Reading antibody changes against a (2Fe-2S) ferredoxin domain-containing protein

The target is a (2Fe-2S) ferredoxin domain-containing protein from Candidatus Woesearchaeota archaeon, or possibly one domain of it: MQQISTKPLKHILVCTNERPHGKECCSNVQGYEIFRELKDWVKANGLASSVWVTRTGCLGFCNNVGATVVIYPGQLWLREVKKDEIEKIKSLVLESVKQTL

The starting antibody Fv, with its heavy chain (HC) and light chain (LC) each numbered sequentially: VH: EVQLQQSGAELVKPGASVKLSCTSSGFTSTDYIIQWVKQRPEEGLEWIGRIDSKNGIIKYDPKFQGKATITVDTSSNTAYLQLNSLTSEDTALYYCTRQDYYRLLRMKYWGQGTLVTVSA VL: DIQMTQSPASLSASVGETVTITCRASGNIRDFLSWFQQKQGKSPQLLVYSASNLEDGVPSRFSGSGSGTQYSLKINSLQPEDFGTYYCQHMYNGTSTFGGGTKLEIK

Here is the predicted structure of the unmutated complex.
């Protein structure tokens, strides 16, 4: 195995976990839509080299209210994230990136 | 529709101070960054510094530390550049540029520039 | 303290040619670099932001590329209106610096 030397300034992890038969999962609460919008926003603003957005399986907080999102570094764990809160996440990420500029 | 309007040309004596203004109009965003840029006649662009209107944080190029003071009045959407202890090396065109707080490095909007002439 | 070295300082080319302008940073600037065009007597105009994103309304013959410490602006099929001075600017690690500029003259 080889170590990757390229690293992001920020890494956004978005749970998009799927489970069968109506069990609580982030896919039931728009996890993929949140992931897609954040990923597209990062690309549209030229941030893709410094801000990575990754979809994940269960992060341990799946529920029927909203998605789980984690932001590294700083280990900001957000649960129950709804689609209309995406602008708040964008703002948090931009403020964090600006602090390293 | 949107514009940055800078204050008029200044003719000043060495040792004086001058305060330049840059007023935003037509913008819908209230969170922005204003940067100031110097250009001496027939020379390149020099970054002076910037101010974040949301949190008030100011950053300067080290060679303008003590020479320049950047402020903003958010109620009038006007940024200011004060230049102290003027010398002939301060004779230049001074630009302001604005970017949306949420769009890093997208300095789309520029003022028309203010000419400062320092003459004995 | 990141310094920018822009080259060449001046450039002459014919209409229809392809030209490339480069900026080298003394340290990694993570694509926090923009390109500007300035025509004589006018304010600078943004061409490219974040290394490779073309600003709205800028002709597609302009393109930005690069990463890390080395960045380029490419102008394909040069037009008479492209003469002027070009600058890069980084905005990383606390401060900002413009490149020294490239004066482009059309033959």
């Amino acid at each position: 195995m080889q170590q990757i030397s390229t690293k992001p300034l920020k890494h956004i992890l978005v749970c998009t976990n799927e489970r069968p038969h109506g069990k609580e999962c982030c896919s039931n609460v728009q996890g993929y839509e949140i992931f897609r919008e954040l990923k597209d926003w990062v690309k549209a603003n030229g941030l893709a080299s410094s801000v990575w957005v990754t979809r994940t399986g269960c992060l341990g907080f799946c529920n029927n209210v909203g998605a789980t999102v984690v932001i590294y570094p700083g280990q900001l764990w957000l649960r129950e994230v709804k689609k209309d809160e995406i602008e708040k996440i964008k703002s948090l990420v931009l403020e964090s990136v600006k602090q390293t500029l | 529709e949107v514009q940055l309007q800078q204050s008029g040309a200044e003719l000043v004596k060495p040792g004086a101070s001058v305060k330049l203004s840059c007023t935003s109009s037509g913008f819908t965003s209230t969170d922005y960054i204003i940067q100031w840029v110097k250009q001496r006649p027939e020379e390149g662009l020099e970054w002076i510094g910037r101010i974040d209107s949301k949190n008030g944080i100011i950053k300067y190029d080290p060679k303008f530390q003590g020479k320049a003071t950047i402020t903003v009045d958010t109620s009038s959407n006007t940024a200011y550049l004060q230049l102290n202890s003027l010398t002939s090396e301060d004779t230049a065109l001074y630009y302001c540029t604005r970017q949306d707080y949420y769009r890093l490095l997208r300095m789309k909007y520029w003022g028309q520039g203010t000419l400062v002439t320092v003459s004995a | 303290d990141i310094q920018m070295t822009q080259s060449p300082a001046s450039l002459s080319a014919s209409v229809g040619e392809t030209v490339t302008i480069t900026c080298r940073a003394s340290g990694n600037i993570r694509d926090f670099l923009s390109w500007f065009q300035q025509k004589q007597g006018k304010s600078p105009q943004l061409l490219v932001y974040s290394a490779s994103n073309l600003e709205d309304g800028v002709p597609s013959r302009f393109s930005g590329s690069g990463s890390g410490t080395q960045y380029s602006l490419k102008i394909n099929s040069l037009q008479p209106e492209d003469f002027g001075t070009y600058y890069c600017q980084h905005m990383y690690n606390g401060t900002s610096t413009f490149g020294g500029g490239t004066k482009l003259e059309i033959k």

Every structure and outcome here comes from computer prediction, with nothing measured in an assay.

1. With the starting design as the reference, what does HC Y101H do? Computed binding holds about level, so the reference stays. In CDR-H3, HC Tyr101 hydrogen-bonds to target Glu95 and rests against Glu95 and Lys98. Histidine gives these up to lie against target Leu94, and the salt bridge from HC Lys54 to target Glu95 disappears. These polar links may therefore be worth little.

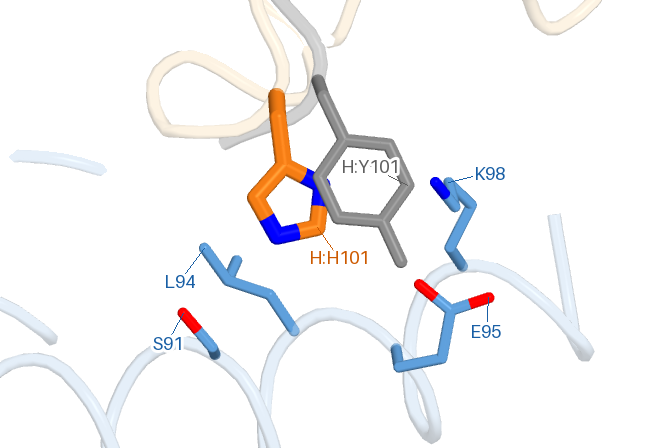
HC Y101H near target Ser91, Leu94, Glu95 and Lys98, with the old side chain gray, the new one orange and target residues blue. The close-ups each come from a single predicted structure, whose polar contacts are dashed; some don't hold up in repeat predictions, and the text doesn't count them.

2. How does the framework change LC Y49F fare? It is predicted to bind better and becomes the reference. The tyrosine only grazes target Ala44 and Asn45, whereas phenylalanine settles against Asn45. Removing the hydroxyl may let the ring sit closer. The gain comes even though HC Lys54 loses its salt bridge to target Glu95 and LC Phe32 leaves target Ser50.

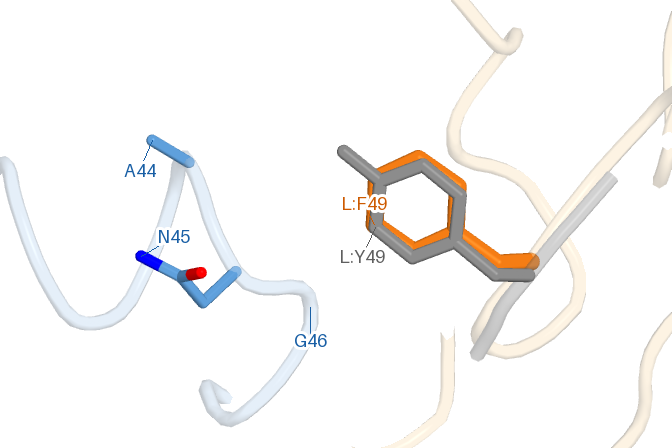
LC Y49F with target Ala44, Asn45 and Gly46.

3. What follows from LC R30F in CDR-L1? Computed binding goes down, and the change is dropped. LC Arg30 hydrogen-bonds to the backbone of target Lys7, lies along Leu9, and uses its own backbone to bond with target Ser49. Phenylalanine replaces all this with contact to target Ser50. LC Phe32 also reaches that serine and LC Tyr92 meets target Leu9, but these gains apparently cannot replace arginine's long, hydrogen-bonding side chain.

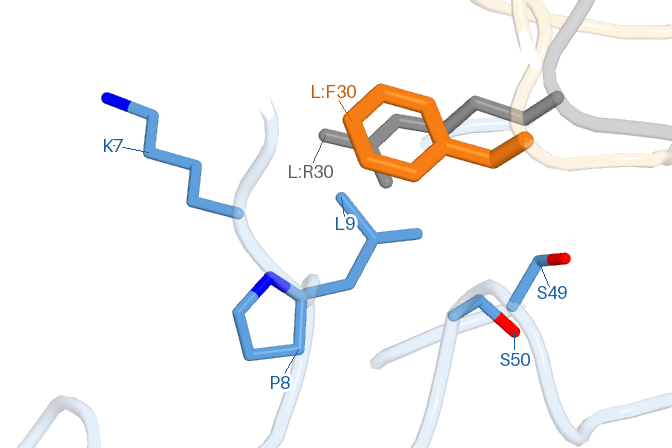
LC R30F with target Lys7, Pro8, Leu9, Ser49 and Ser50.

4. What happens when HC Y102K and HC R103T are made together in CDR-H3? The pair is predicted to bind better, and both changes enter the reference. HC Tyr102 leans on target Leu94, while the new lysine forms a salt bridge with target Glu87. HC Arg103 only brushes target Asn45, and threonine has no lasting contact. LC Phe49 also gains contact with target Gly46. The charge pairing is a plausible contributor, but neither change is tested alone.

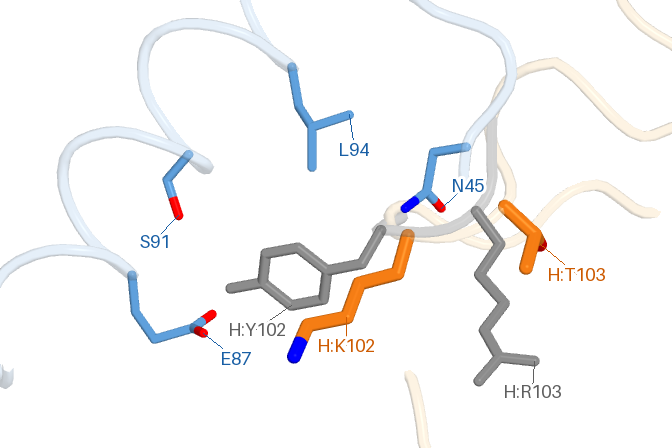
HC Y102K and R103T with target Asn45, Glu87, Ser91 and Leu94.

5. Further along that loop, what is the effect of HC L104Y? The design is predicted to bind worse, so leucine stays. HC Leu104 sits against target Lys98 and Leu101. Tyrosine keeps Lys98 and hydrogen-bonds to it, but loses Leu101. HC Tyr101 also loses a hydrogen bond to the backbone of target Ser91, and LC Phe49 leaves target Gly46. The hydroxyl may draw the ring toward a polar partner at the expense of nonpolar contact.

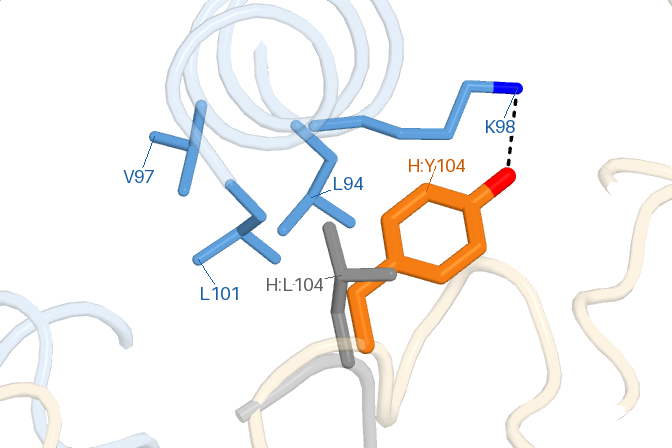
HC L104Y with target Leu94, Val97, Lys98 and Leu101.

6. Where does LC S50L, in CDR-L2, take the design? Computed binding goes down sharply, and the change is discarded. LC Ser50 nestles against target Gly46 and hydrogen-bonds to its backbone. Leucine is bulkier and has no hydroxyl for that bond. The pose shifts, leaving it only skimming target Lys7 and Leu9. HC Leu105 gains target Val97 and LC Phe32 gains target Thr100, but LC Arg30, Asp31 and Phe32 lose their respective contacts with target Leu9, Ser49 and Val97. A small polar residue seems to help fix the pose here.

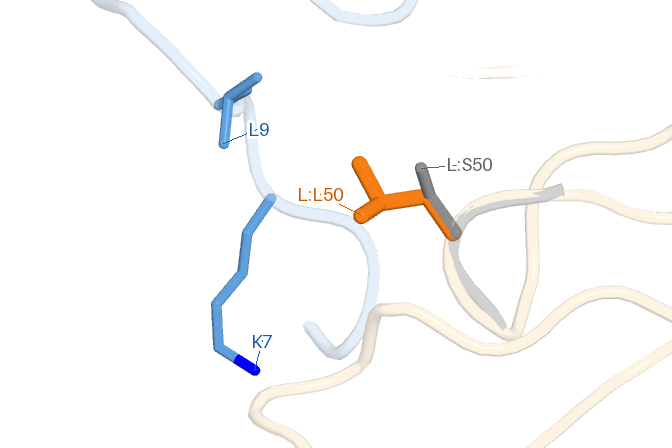
LC S50L with target Lys7 and Leu9, the old binder laid onto the new pose.

7. What comes of combining HC D52E in CDR-H2 with LC M91V in CDR-L3? This version is predicted to bind worse, and neither change is kept. At HC 52, glutamate makes the same salt bridge to target Lys98 as aspartate. At LC 91, valine and methionine both make only glancing contact with target Leu101. The contacts do not explain the decline, and it cannot be assigned to either change.

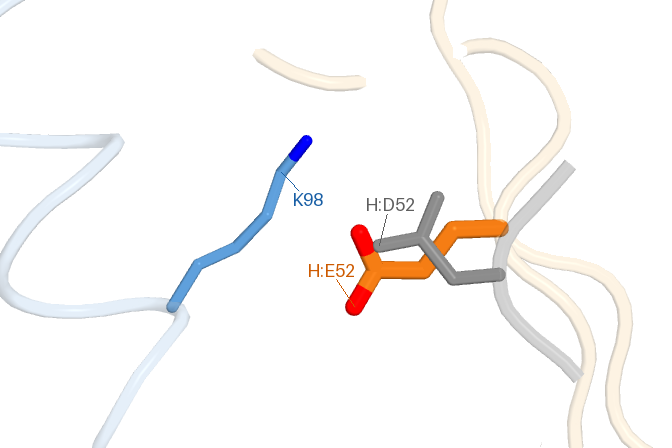
HC D52E with target Lys98.

8. And what does LC M91S do by itself? Computed binding is essentially unchanged, and the reference stands. Methionine brushes target Leu101, while serine brushes both Thr100 and Leu101. Since a long nonpolar side chain can give way to a short polar one, this position probably contributes little directly.

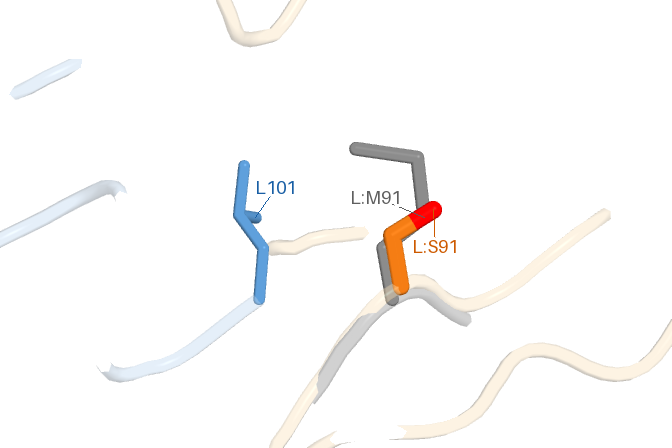
LC M91S with target Leu101.

9. How does HC L104F compare with the reference? It is predicted to bind about as well and is not adopted. Phenylalanine keeps leucine's contacts with target Lys98 and Leu101 and adds Leu94 and Val97, while HC Tyr101 gains target Lys98. The wider contact brings no clear benefit. It does show that a ring can fit, which points to the hydroxyl as the likely trouble in round 5.

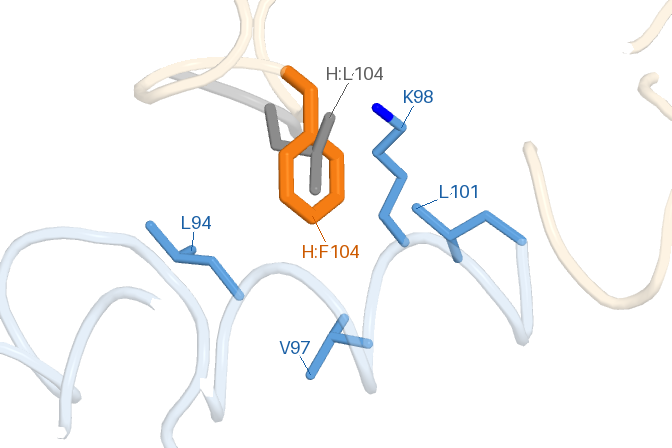
HC L104F with target Leu94, Val97, Lys98 and Leu101.

10. Next door, what results from HC L105G? The design is predicted to bind far worse, so HC Leu105 remains. Leucine lies against target Leu47 and Leu101, and glycine keeps no stable contact. Although LC Phe32 gains target Ser50, HC Asp31 loses a salt bridge to target Lys98, and HC Tyr101 loses both target Leu94 and its bond to the backbone of Ser91. Removing the side chain probably leaves a hydrophobic gap and may loosen CDR-H3.

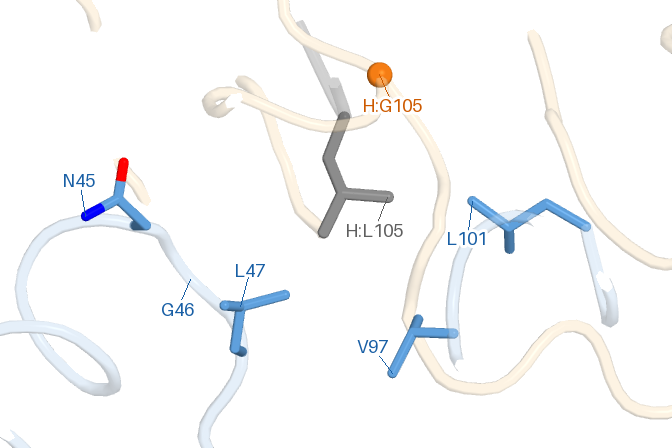
HC L105G with target Asn45, Gly46, Leu47, Val97 and Leu101.

11. What do LC S50D and LC G94N do as a pair? Computed binding goes down steeply, and both are set aside. In the reference, LC Ser50 bonds to the backbone of target Gly46, and LC Gly94 in CDR-L3 makes a backbone-to-backbone hydrogen bond with target Leu101. The variant cannot be placed reliably on the target, so its contacts are unknown. A charge beside the target backbone could be unfavorable, as could losing glycine's flexibility, but this round cannot separate the two.

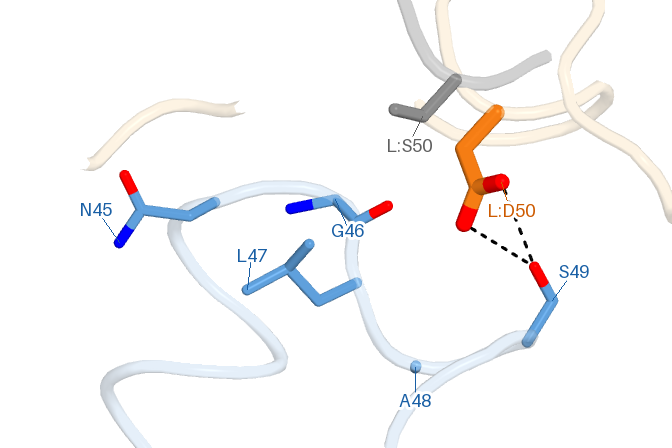
LC S50D with target Asn45, Gly46, Leu47, Ala48 and Ser49.

12. How does the design respond to LC R30L with LC M91V? It is predicted to bind worse, and the reference is retained. LC Leu30 keeps target Leu9 but lacks the hydrogen bonds to target Lys7 and Ser49. LC Val91 now rests on target Leu101, as does HC Arg50, and LC Phe32 gains target Ser50. Meanwhile HC Leu105 loses target Leu47, LC Phe32 loses target Val97, and LC Phe49 loses target Gly46. The lost bonds echo round 3, though the valine may share responsibility.

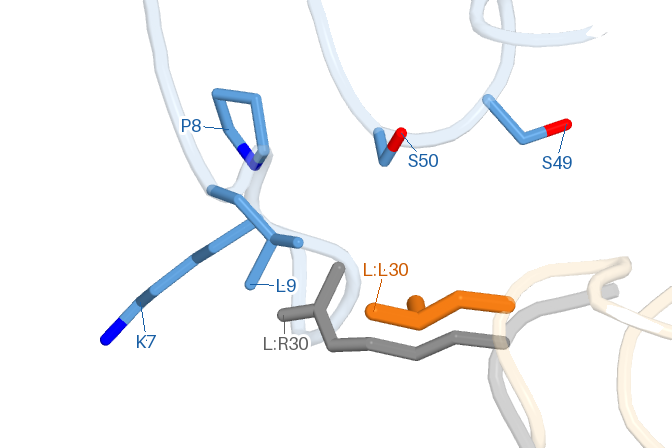
LC R30L with target Lys7, Pro8, Leu9, Ser49 and Ser50.

13. What is the outcome of HC Y101F? Computed binding goes up, making this the new reference. The tyrosine here hydrogen-bonds to the backbone of target Ser91 and touches Leu94. Phenylalanine gives up that bond and lies along the target helix, against Ser91, Leu94, Glu95 and Lys98. Even charged residues offer nonpolar carbon stems, and a plain ring seems to use that surface better. The polar ring of histidine gave no such gain in round 1, albeit on an earlier reference.

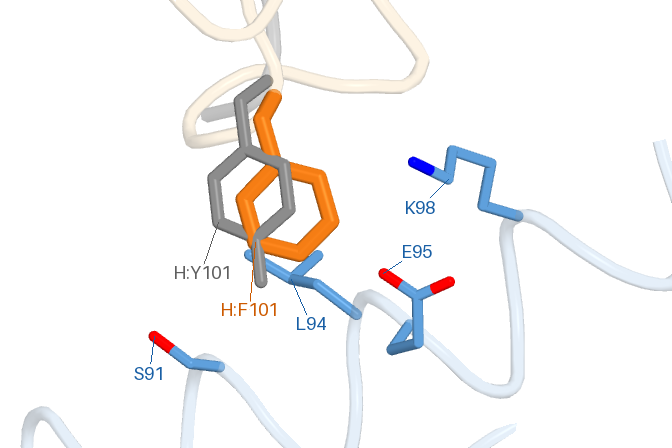
HC Y101F with target Ser91, Leu94, Glu95 and Lys98.

14. What about HC I33L in CDR-H1? Computed binding hardly moves, and isoleucine stays. HC Ile33 touches target Lys98, whereas leucine has no consistent contact. That contact looks dispensable, perhaps because CDR-H3 already covers the lysine.

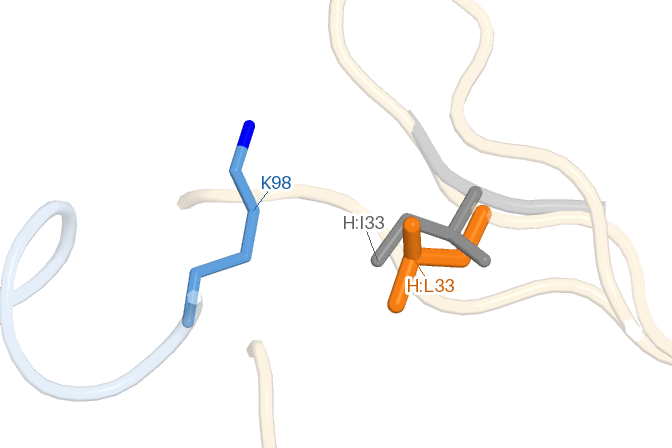
HC I33L with target Lys98.

15. What does HC L104Q bring? The variant is predicted to bind much worse and is not kept. In the current reference, HC Leu104 contacts target Leu94, Val97, Lys98 and Leu101. Glutamine abandons this patch and merely grazes target Asn45. HC Phe101 also loses target Ser91, and LC Phe49 loses target Gly46. Taken with the tyrosine and phenylalanine results, this suggests that the patch needs a fully nonpolar partner.

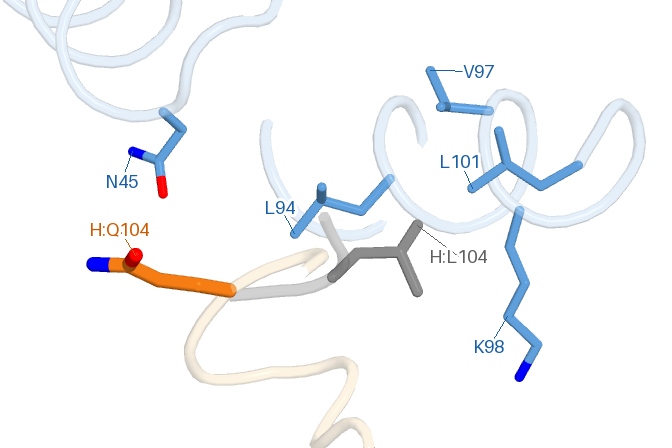
HC L104Q with target Asn45, Leu94, Val97, Lys98 and Leu101.

16. How do HC L105F and LC S50T fare together? Computed binding goes down, so neither is carried forward. HC Phe105 keeps target Leu47 and Leu101 and adds Val97, but HC Leu104 and LC Phe32 both lose that valine. LC Thr50 still touches target Gly46 without serine's hydrogen bond, and LC Phe49 loses the glycine. Either larger side chain could be crowding its neighbors.

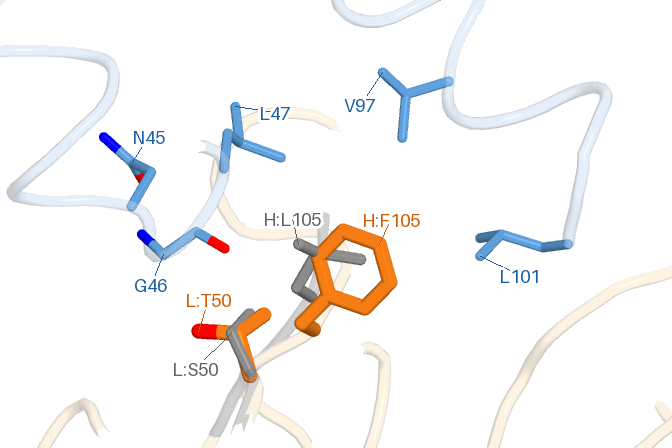
HC L105F and LC S50T with target Asn45, Gly46, Leu47, Val97 and Leu101.

17. What happens with LC F32H in CDR-L1? It is predicted to bind far worse, and phenylalanine is retained. LC Phe32 spans target Leu9, Val97 and Leu101. Histidine keeps only Leu101 of these and hydrogen-bonds to target Ser50. The heavy chain is affected too: HC Leu104 loses target Val97 and Leu101, HC Ile33 loses target Lys98, and HC Asp31 approaches the like-charged target Glu95. HC Asp52 gains a hydrogen bond to target Gln99, which HC Ile57 also meets. The new polar bonds appear to be poor compensation for a disrupted hydrophobic cluster.

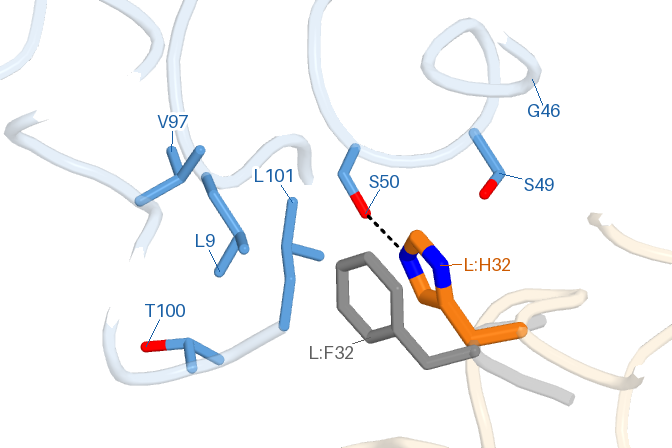
LC F32H with target Leu9, Gly46, Ser49, Ser50, Val97, Thr100 and Leu101.

18. What does HC N55H do in CDR-H2? The design is predicted to bind about the same, leaving the reference in place. Asparagine makes slight contact with target Lys98, while histidine hydrogen-bonds to target Glu95. HC Asp31 also comes close to that glutamate, so repulsion may offset the new bond.

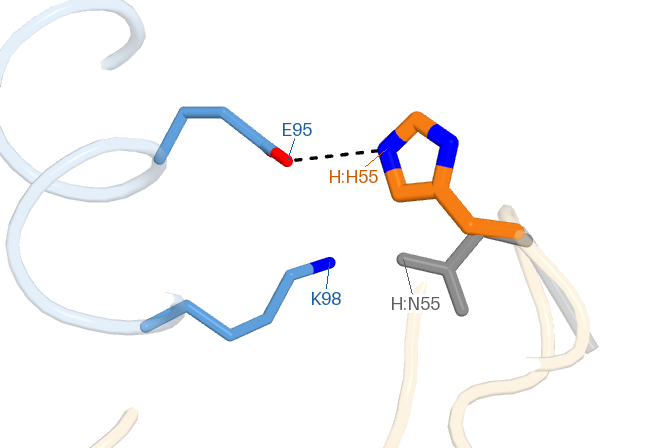
HC N55H with target Glu95 and Lys98.

The best design overall is the reference from round 13, carrying LC Y49F and HC Y101F, Y102K and R103T. It is predicted to bind far better than the starting design, with a confidently modelled interface.

Its sequence is: VH: EVQLQQSGAELVKPGASVKLSCTSSGFTSTDYIIQWVKQRPEEGLEWIGRIDSKNGIIKYDPKFQGKATITVDTSSNTAYLQLNSLTSEDTALYYCTRQDFKTLLRMKYWGQGTLVTVSA VL: DIQMTQSPASLSASVGETVTITCRASGNIRDFLSWFQQKQGKSPQLLVFSASNLEDGVPSRFSGSGSGTQYSLKINSLQPEDFGTYYCQHMYNGTSTFGGGTKLEIK

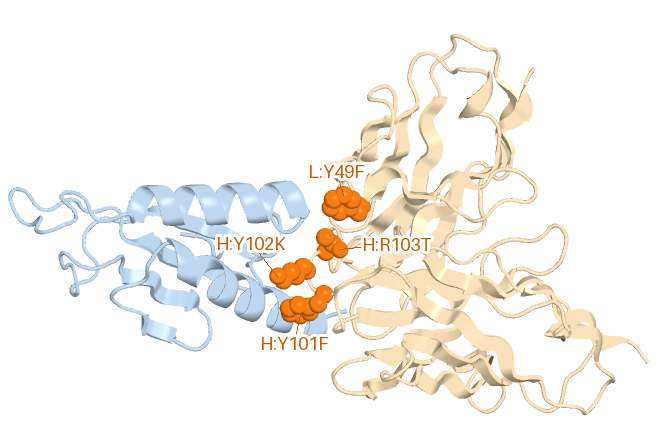
The whole final complex, with the target pale blue, the binder pale orange and the side chains that differ from the start as orange spheres.

What does this target want from a binder? Above all, the predictions favor nonpolar cover for target Leu9, Leu47, Leu94, Val97 and Leu101. That means phenylalanine at LC 32, leucine or phenylalanine at HC 104, and leucine at HC 105. They also favor phenylalanine over tyrosine at HC 101, along the target helix from Ser91 to Lys98, and at LC 49, beside target Asn45 and Gly46.

Around this core, the predictions favor hydrogen bonds to the target backbone, from the long LC Arg30 to Lys7 and from the small LC Ser50 to Gly46. HC Asp52, paired with target Lys98, and LC Gly94, bonded to target Leu101, are reasonable to keep, though neither is changed alone. HC Lys102 and Thr103 are favored as a pair, but the salt bridge to target Glu87 is not among the final model's contacts. HC 33, HC 55 and LC 91 each tolerate the single change tried.

The predictions argue against polar side chains at HC 104 or LC 32, even when they add a hydrogen bond, and against removing the side chain at HC 105, adding bulk at LC 50 or putting a nonpolar residue at LC 30.